# Shaping a nanobody against a 2'-5' RNA ligase superfamily protein

The chemical problem at this site is how to cover a surface where charged side chains and histidines sit among scattered hydrophobic patches. Burying a polar group strips away its water, so a binder has to offer a suitable partner in return while still fitting the nonpolar surface next door.

The target is a 2'-5' RNA ligase superfamily-domain-containing protein from leotiomyceta, and the binder is a nanobody (VHH). All structures and binding outcomes here are computed predictions, with nothing measured at the bench.

Target sequence: MTTSNSHQSSSAPYTADKYARRADHHTPNTAQEEEDSYILALHTDPEHHKRVTALRTQYFPPKLNKLSAHIALFRALPGSHLATIEADISAAAEKQQSFPIATGKAYLLGHGVAIDANIPPARGIYNGLKEKWEDFLSKQDKSFKAHYTIQNKVEDGVPQRTLEELQKNFEGSQGQVDGLSLYRYDRGHWRHMRDFMFPR

Starting nanobody: ELQLVESGGGLVQAGGSLTVSCAASGRTFSRFDMGWSRQAPGKERELVAVIGVGGETYYADTVKGRFTISRDNAKNTLYLQMNSLKPEDTAMYYCAAFDPLYDGESYWGQGTQVTVSG

A model of the two together, with the target as the first chain:
Amino acid sequence: MTTSNSHQSSSAPYTADKYARRADHHTPNTAQEEEDSYILALHTDPEHHKRVTALRTQYFPPKLNKLSAHIALFRALPGSHLATIEADISAAAEKQQSFPIATGKAYLLGHGVAIDANIPPARGIYNGLKEKWEDFLSKQDKSFKAHYTIQNKVEDGVPQRTLEELQKNFEGSQGQVDGLSLYRYDRGHWRHMRDFMFPR
Amino acid sequence: ELQLVESGGGLVQAGGSLTVSCAASGRTFSRFDMGWSRQAPGKERELVAVIGVGGETYYADTVKGRFTISRDNAKNTLYLQMNSLKPEDTAMYYCAAFDPLYDGESYWGQGTQVTVSG
């Protein structure tokens, strides 16, 4: 899980831009220099959501905690393709049934802690959408590992203590994934746009 | 690919002030939460200040009220104004960038030394 340096090959230019600029890991592969960015995340039942969000409330620095707990499928979808993206999400949601989710192991991630999520059907949703969107996805969005980030941006040593506390005290959470949620990235915040609920 | 280079460190007397800066190169500086960490010899690194993409700030208790973090997205530059400096503030100061869209990914500079004497 890194956003290490990446170099675009300079072999062939893209169709609309002869001198295709190098893109970082987080930028969609489009002709736009700047555009609105969207996030697609799982929607889960309120009680599970509340339990995992409580971990963020406890462990994420309060002034920096801008979000409830979430599992992102795609983190940088391009606004230039929004209409197609919404149609594809809607189609995927209409054919998906709700499925169980369980928290897995906590582990160190960056300057914080994440918790794995055991949700095999989410891989299918991700793969189906990735196949449709491959040509414009950012590099980071071409891989997926289901997890909750509950802590980041803390001092050295804090994540190890958090991990030990979770291993001792957190008994896990179980619930249902019942839809997909689309957000717009807005200056460090996620502005909710729309939910796409699964049939019951 | 974000590269971070700190500058402005030096020797200062206790009670004095100093500003350190961090120049970022590469793309999308404005997308990152930015921060300053410090490390004194033999001690763990301490994240002392953070400024978010939206401008919100956080300070460690050890520096609150004395240090001010700020950013200039047009110049891709991060600042830390340090006032009322104490010998215990002596450390290597590191610039950090945290991607709020990426779980845990961080970039760090090579540091600038701040030494508070007397």

Numbering runs sequentially along each chain and follows no antibody scheme. Each variant is compared with the parent, meaning the best design up to that point.

## CDR1 and CDR2 beside the target's basic loops

Asp33→Gln, in CDR1, makes predicted binding weaker. The parent's aspartate lies against target Lys153 and forms a salt bridge with it, whereas the variant cannot be placed on the target with confidence. Glutamine can hydrogen-bond but has no charge, so loss of the ion pair is the likely cause.

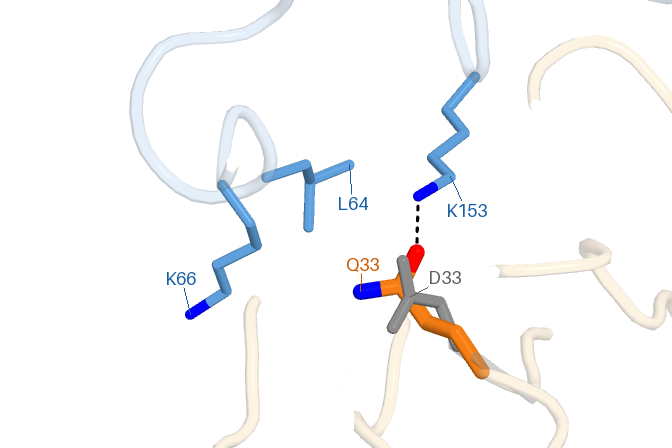
Asp33→Gln, with the old side chain in gray, the new one in orange, and target Leu64, Lys66 and Lys153 in blue. Each close-up shows one of several predicted models, with close polar atoms joined by dashes; the text goes by what most predictions agree on, which may be fewer bonds.

Val53→Thr, in CDR2, leaves predicted affinity about the same. Valine rests against target Arg187 and Gly188, and the similarly sized threonine hydrogen-bonds to their backbone. The pose shifts, bringing binder Tyr58 onto target Leu64 and breaking the hydrogen bond from binder Thr28 to target Asp24. These gains and losses may cancel, and valine stays.

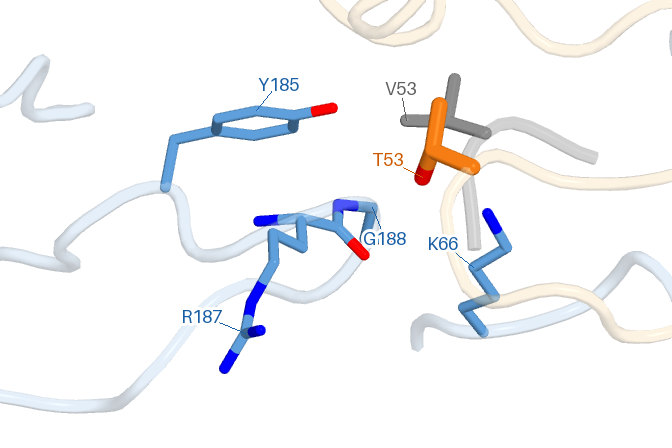
Val53→Thr beside target Tyr185, Arg187 and Gly188.

## The middle of CDR3 and the Lys153 contact on the target

With Gly104→Arg, in CDR3, predicted binding is essentially unchanged. Glycine only grazes target Leu109, Gly110, His111 and Asn152, while arginine lies against Leu109. The binder shifts and again loses the bond between its Thr28 and target Asp24. There is apparently room for a long side chain, but with no net benefit it is not kept.

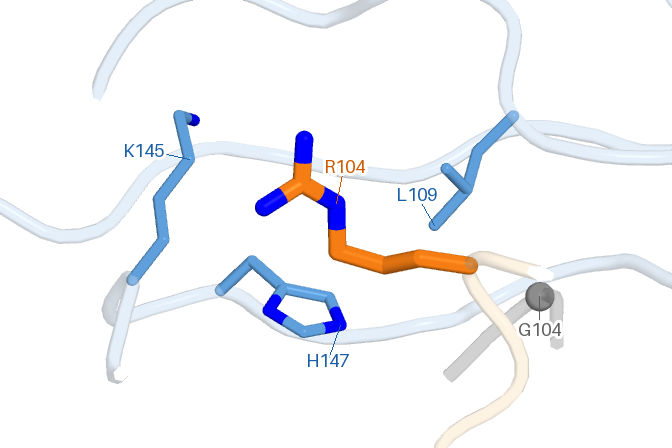
Gly104→Arg near target Leu109, Lys145 and His147, with the old binder overlaid on the new pose.

Asp33→Lys sharply decreases predicted affinity. The salt bridge to target Lys153 is no longer possible, and no reliable pose emerges. The setback is larger than with glutamine, probably because lysine both removes an attraction and puts a positive charge beside another one.

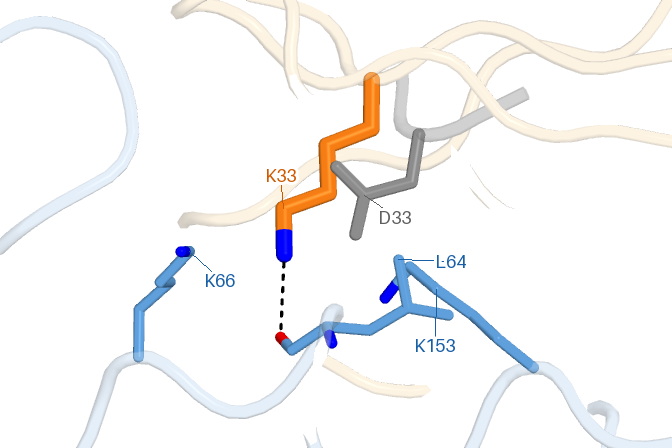
Asp33→Lys with target Leu64, Lys66 and Lys153.

The CDR3 variant Asp103→Met is inferior by the score. Aspartate nestles against target His147 and Thr149 and hydrogen-bonds to both, while the methionine variant has no trustworthy binding geometry. A largely nonpolar thioether is presumably a poor substitute for a carboxylate among these polar partners.

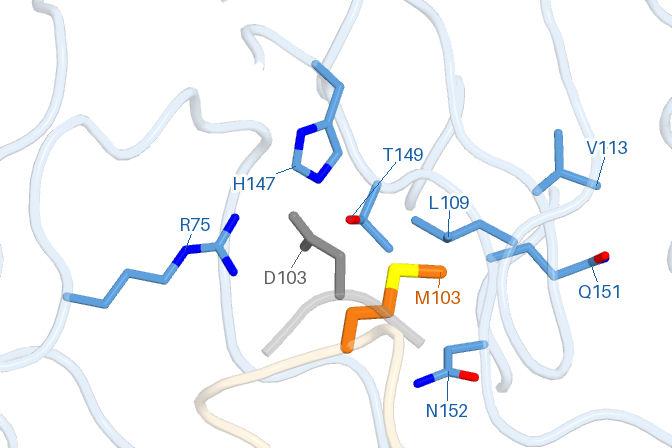
Asp103→Met among target Arg75, His147, Thr149 and Asn152.

Predicted binding is weaker with Asp33→Gly, and the binder's placement becomes uncertain. Glycine has no side chain to pack or pair with target Lys153. Crowding cannot explain this result, which supports the idea that the carboxylate itself matters, although extra backbone flexibility could contribute. The starting design remains the parent.

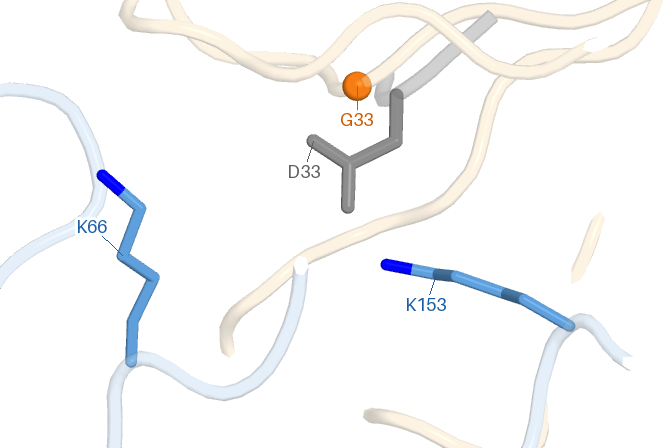
Asp33→Gly next to target Lys66 and Lys153.

## CDR3 and CDR1 against target histidines and lysines

Ser106→Glu, in CDR3, increases predicted affinity and becomes the new parent. Serine hardly reaches target His111, but the longer glutamate hydrogen-bonds to it, a natural pairing of carboxylate and imidazole.

The pose also moves. Binder Leu47, Val50 and Glu56 gain packing against target His111, Lys153 and Lys63, respectively. Binder Thr28 loses its bond to target Asp24, while binder Glu46 moves away from the like charge of target Glu155. The benefit may come from this resettling as well as from the new hydrogen bond.

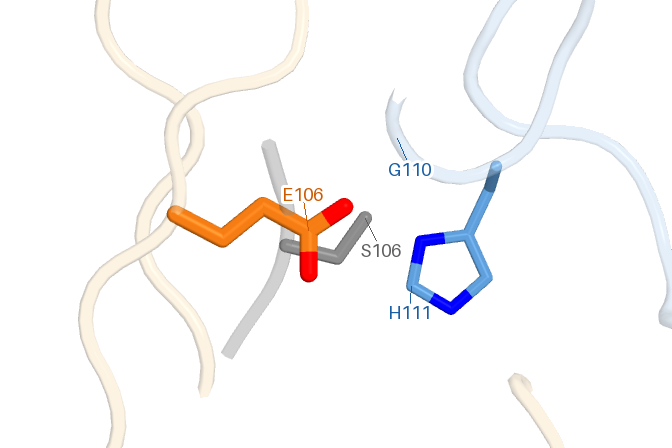
Ser106→Glu beside target Gly110 and His111.

Against this parent, the CDR3 replacement Asp99→Tyr is inferior by the score. Both side chains lean on target His26, so the aromatic ring finds no additional partner. The binder shifts, bringing its Glu1 close to the similarly charged target Asp24. That repulsion may contribute, or the loop may depend on a small acidic residue here.

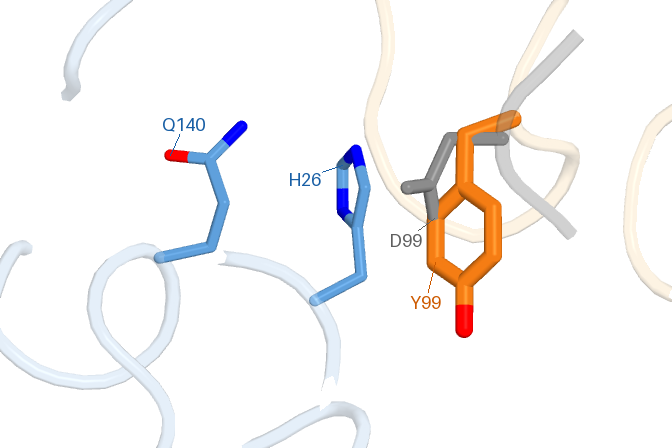
Asp99→Tyr with target His26 and Gln140.

Asp33→Glu makes no appreciable difference to predicted affinity. Glutamate keeps the salt bridge to target Lys153 and adds one to Lys66, but lacks aspartate's packing against Lys153. In the shifted pose, binder Glu106 engages target His111 more closely, while the packing recently gained by binder Leu47, Val50 and Glu56 disappears.

Aspartate stays. Of the replacements tried here, only the one that conserves the negative charge is tolerated, suggesting that charge matters more than exact length.

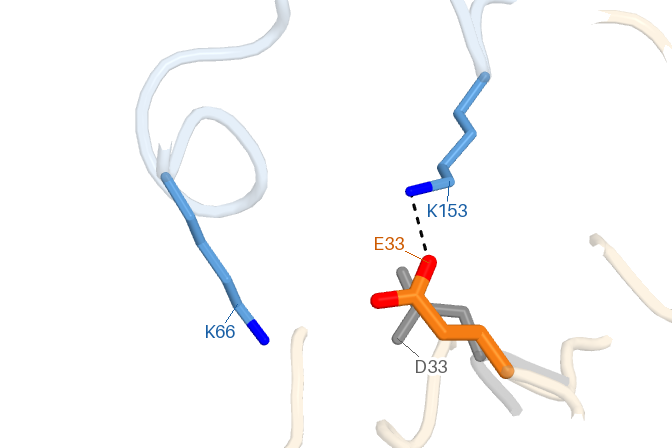
Asp33→Glu with target Lys66 and Lys153.

Predicted affinity decreases with Asp99→Gln. The parent's aspartate touches target His26, while the glutamine variant yields no dependable pose to inspect. Tyrosine and glutamine are both larger than aspartate and uncharged, so either size or charge could be responsible. The contacts do not settle which.

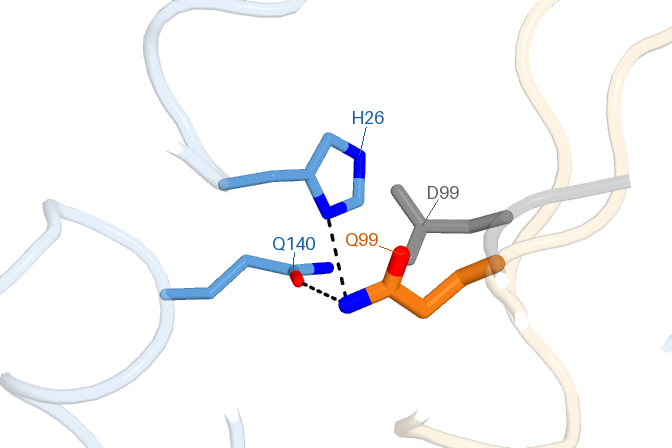
Asp99→Gln near target His26 and Gln140.

## Around target Thr149, Tyr185 and Leu109

Asp103→Glu gives stronger predicted binding and is carried forward alongside Glu106. In the current parent, Asp103 forms a salt bridge with target Arg75 and both touches and hydrogen-bonds to Thr149. Glutamate keeps the packing against Thr149, gives up the hydrogen bond and pairs with target Arg56 instead. Its extra methylene plausibly lets the charge reach a better-placed partner, an option that methionine lacks.

Elsewhere, the backbone of binder Leu47 bonds to target Asp156, and binder Trp108 meets target Pro13. The gain comes even though binder Glu1 approaches target Asp24, and binder Val53 and Tyr102 lose their packing against target Arg187 and Ala76, respectively.

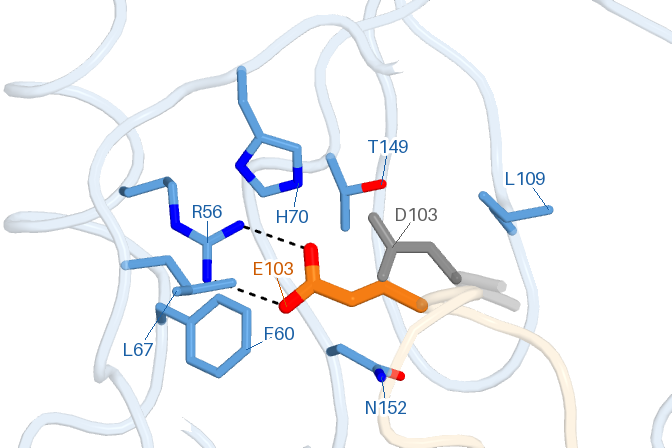
Asp103→Glu among target Arg56, Phe60, His70 and Thr149.

Arg31→Lys, in CDR1, is level with the parent by the score and is not kept. The backbone hydrogen bond to target Tyr185 survives, and lysine trades arginine's packing against that residue for a salt bridge with target Glu34. Meanwhile, binder Arg45 and Trp108 leave target Pro13, and binder Leu47 loses its bond to target Asp156. The new ion pair seems only to offset these losses.

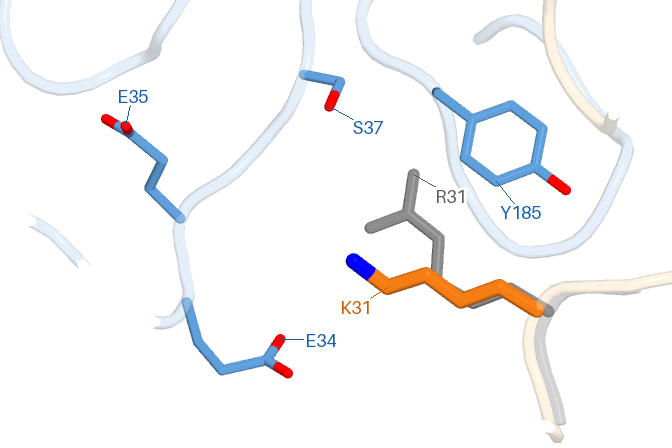
Arg31→Lys near target Glu34, Glu35 and Tyr185.

Gly104→Ser weakens predicted binding. Where glycine just brushes target Leu109, Gly110 and Asn152, serine packs against Leu109, and the backbone of binder Glu103 gains a hydrogen bond to target Asn152. However, binder Arg45, Leu47 and Tyr107 lose their respective contacts with target Pro13, Asp156 and Tyr19.

Simple crowding is an unconvincing explanation, since the much larger arginine is tolerated in the starting design. The more distant losses may matter more, though the two variants have different parents.

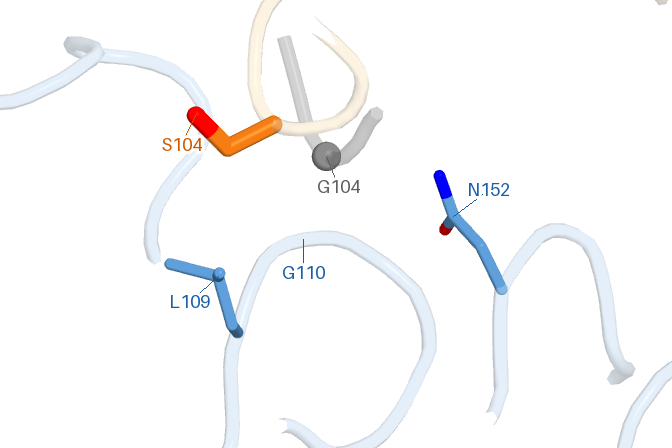
Gly104→Ser beside target Leu109, Gly110 and Asn152.

Predicted affinity holds steady with Val53→Gln. In this parent, valine makes only glancing contact with target Lys66 and Arg187, whereas glutamine reaches Tyr185 with a hydrogen bond. Binder Arg31 loses its own backbone bond to that tyrosine. Binder Trp108 gains contact with target His111, while binder Arg45 and Tyr107 part from target Pro13 and Tyr19. It looks like an even exchange, and valine stays.

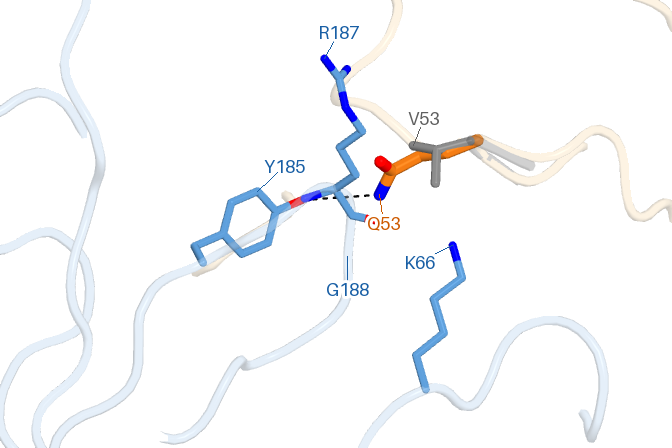
Val53→Gln with target Lys66, Tyr185 and Arg187.

## The base of CDR3 and the CDR2 loop

Phe98→Arg, near the start of CDR3, is far inferior by the score. Phenylalanine lies against target Lys153, and with arginine there is no credible docked arrangement. An aromatic ring suits the hydrocarbon stem of a lysine, whereas arginine likely repels its charged tip. Removing the ring may also disturb the support for CDR3.

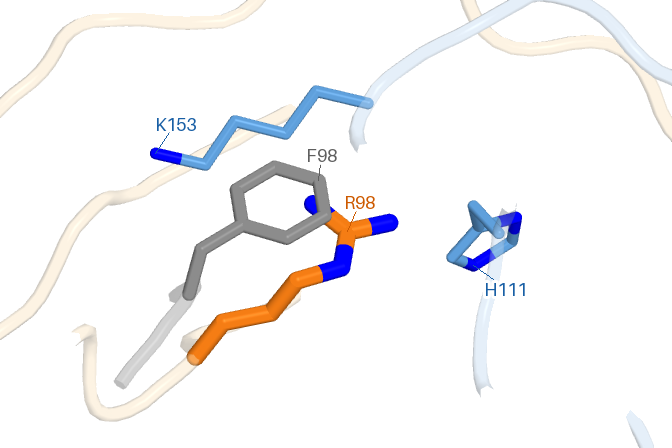
Phe98→Arg beside target His111 and Lys153.

Gly52→Asp, in CDR2, is superior by the score and joins the two glutamates in the parent. Glycine scarcely contacts target Leu64, while aspartate forms a salt bridge with target Lys66. A position with no side chain thus gains a charged partner, which probably explains part of the improvement.

The pose adjusts as well. Binder Val53 settles against target Arg187, and binder Leu101 against target Trp190. Binder Arg45 trades its packing on target Pro13 for a backbone hydrogen bond to Asp156, and binder Arg31 lets go of target Tyr185.

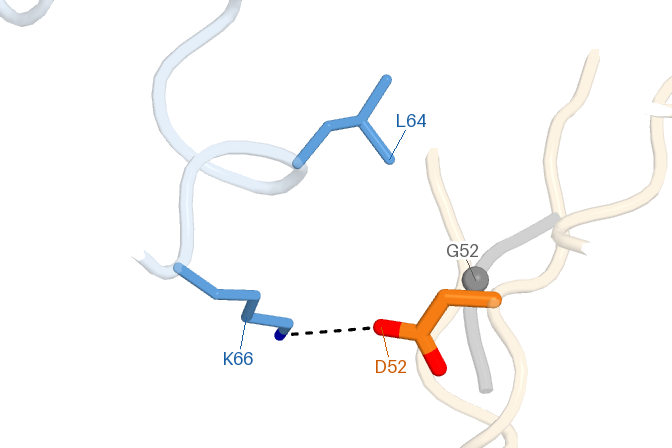
Gly52→Asp next to target Leu64 and Lys66.

With Val53→Trp, predicted affinity decreases. Valine packs against target Arg187 alone, while the indole spreads across Tyr185, Asp186 and Arg187. Binder Pro100 also gains contact with target Tyr185, and binder Tyr102 hydrogen-bonds to target Asp141, but binder Leu101 loses target Trp190. That hydrophobic contact may be worth more than the additions, or the bulky ring may fit awkwardly where threonine and glutamine are tolerated in earlier parents.

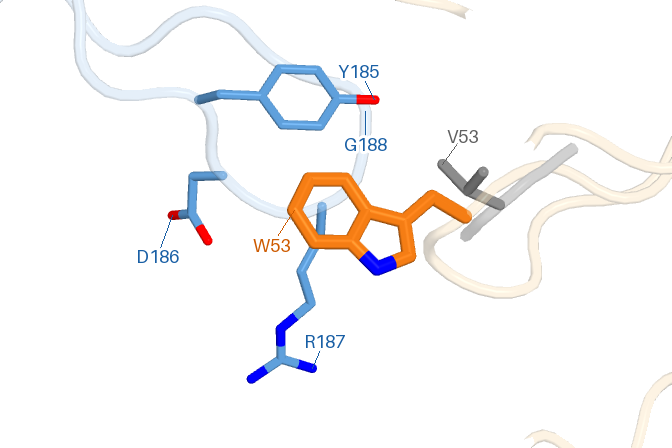
Val53→Trp against target Tyr185, Asp186, Arg187 and Gly188.

## The whole interface

The best design is Gly52→Asp + Asp103→Glu + Ser106→Glu. Its predicted binding is far stronger than that of the starting nanobody, and its interface is modelled with confidence.

Final nanobody: ELQLVESGGGLVQAGGSLTVSCAASGRTFSRFDMGWSRQAPGKERELVAVIDVGGETYYADTVKGRFTISRDNAKNTLYLQMNSLKPEDTAMYYCAAFDPLYEGEEYWGQGTQVTVSG

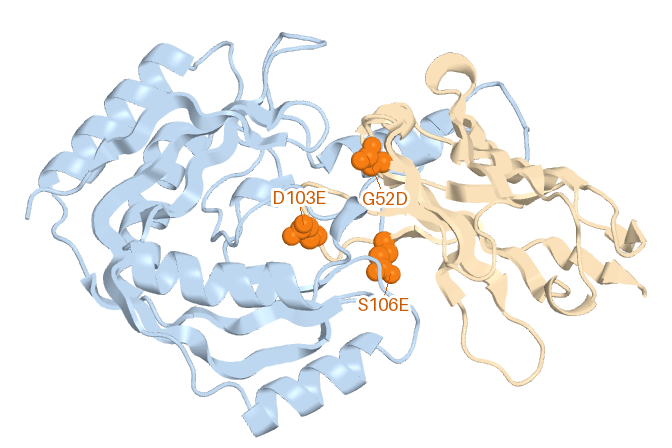
The final complex, with the target in pale blue, the binder in pale orange, and the side chains of Gly52→Asp + Asp103→Glu + Ser106→Glu as orange spheres.

Above all, the predictions favor carboxylates placed within reach of the target's basic and histidine side chains. Binder position 33 needs an acid for target Lys153, with either aspartate or glutamate serving. Binder Asp52 joins Glu56 in pairing with target Lys66. Glutamate is preferred at binder position 103, where it reaches target Arg56, and at 106, where it hydrogen-bonds to target His111. Aspartate is the best residue tried at binder position 99, for reasons the contacts leave unclear.

Nonpolar packing surrounds these pairs. Binder Phe98 and Leu47 lie against target Lys153, and binder Val50 and Tyr58 cover target Leu64. Binder Leu101 sits among target Ile39, Arg75, Tyr185 and Trp190, while binder Tyr102 meets target His26, Arg75 and Gln140. Of these binder residues only Phe98 is tested by replacement, so the case for the others rests on the modelled structure.

The predictions argue most strongly against a positive charge at binder positions 33 and 98, beside target Lys153. They also disfavor neutral replacements for the acids at 33, 99 and 103, tryptophan at 53 and serine at 104. What they favor is a binder with well-placed acids, a modest side chain at 53 and its hydrophobic packing intact.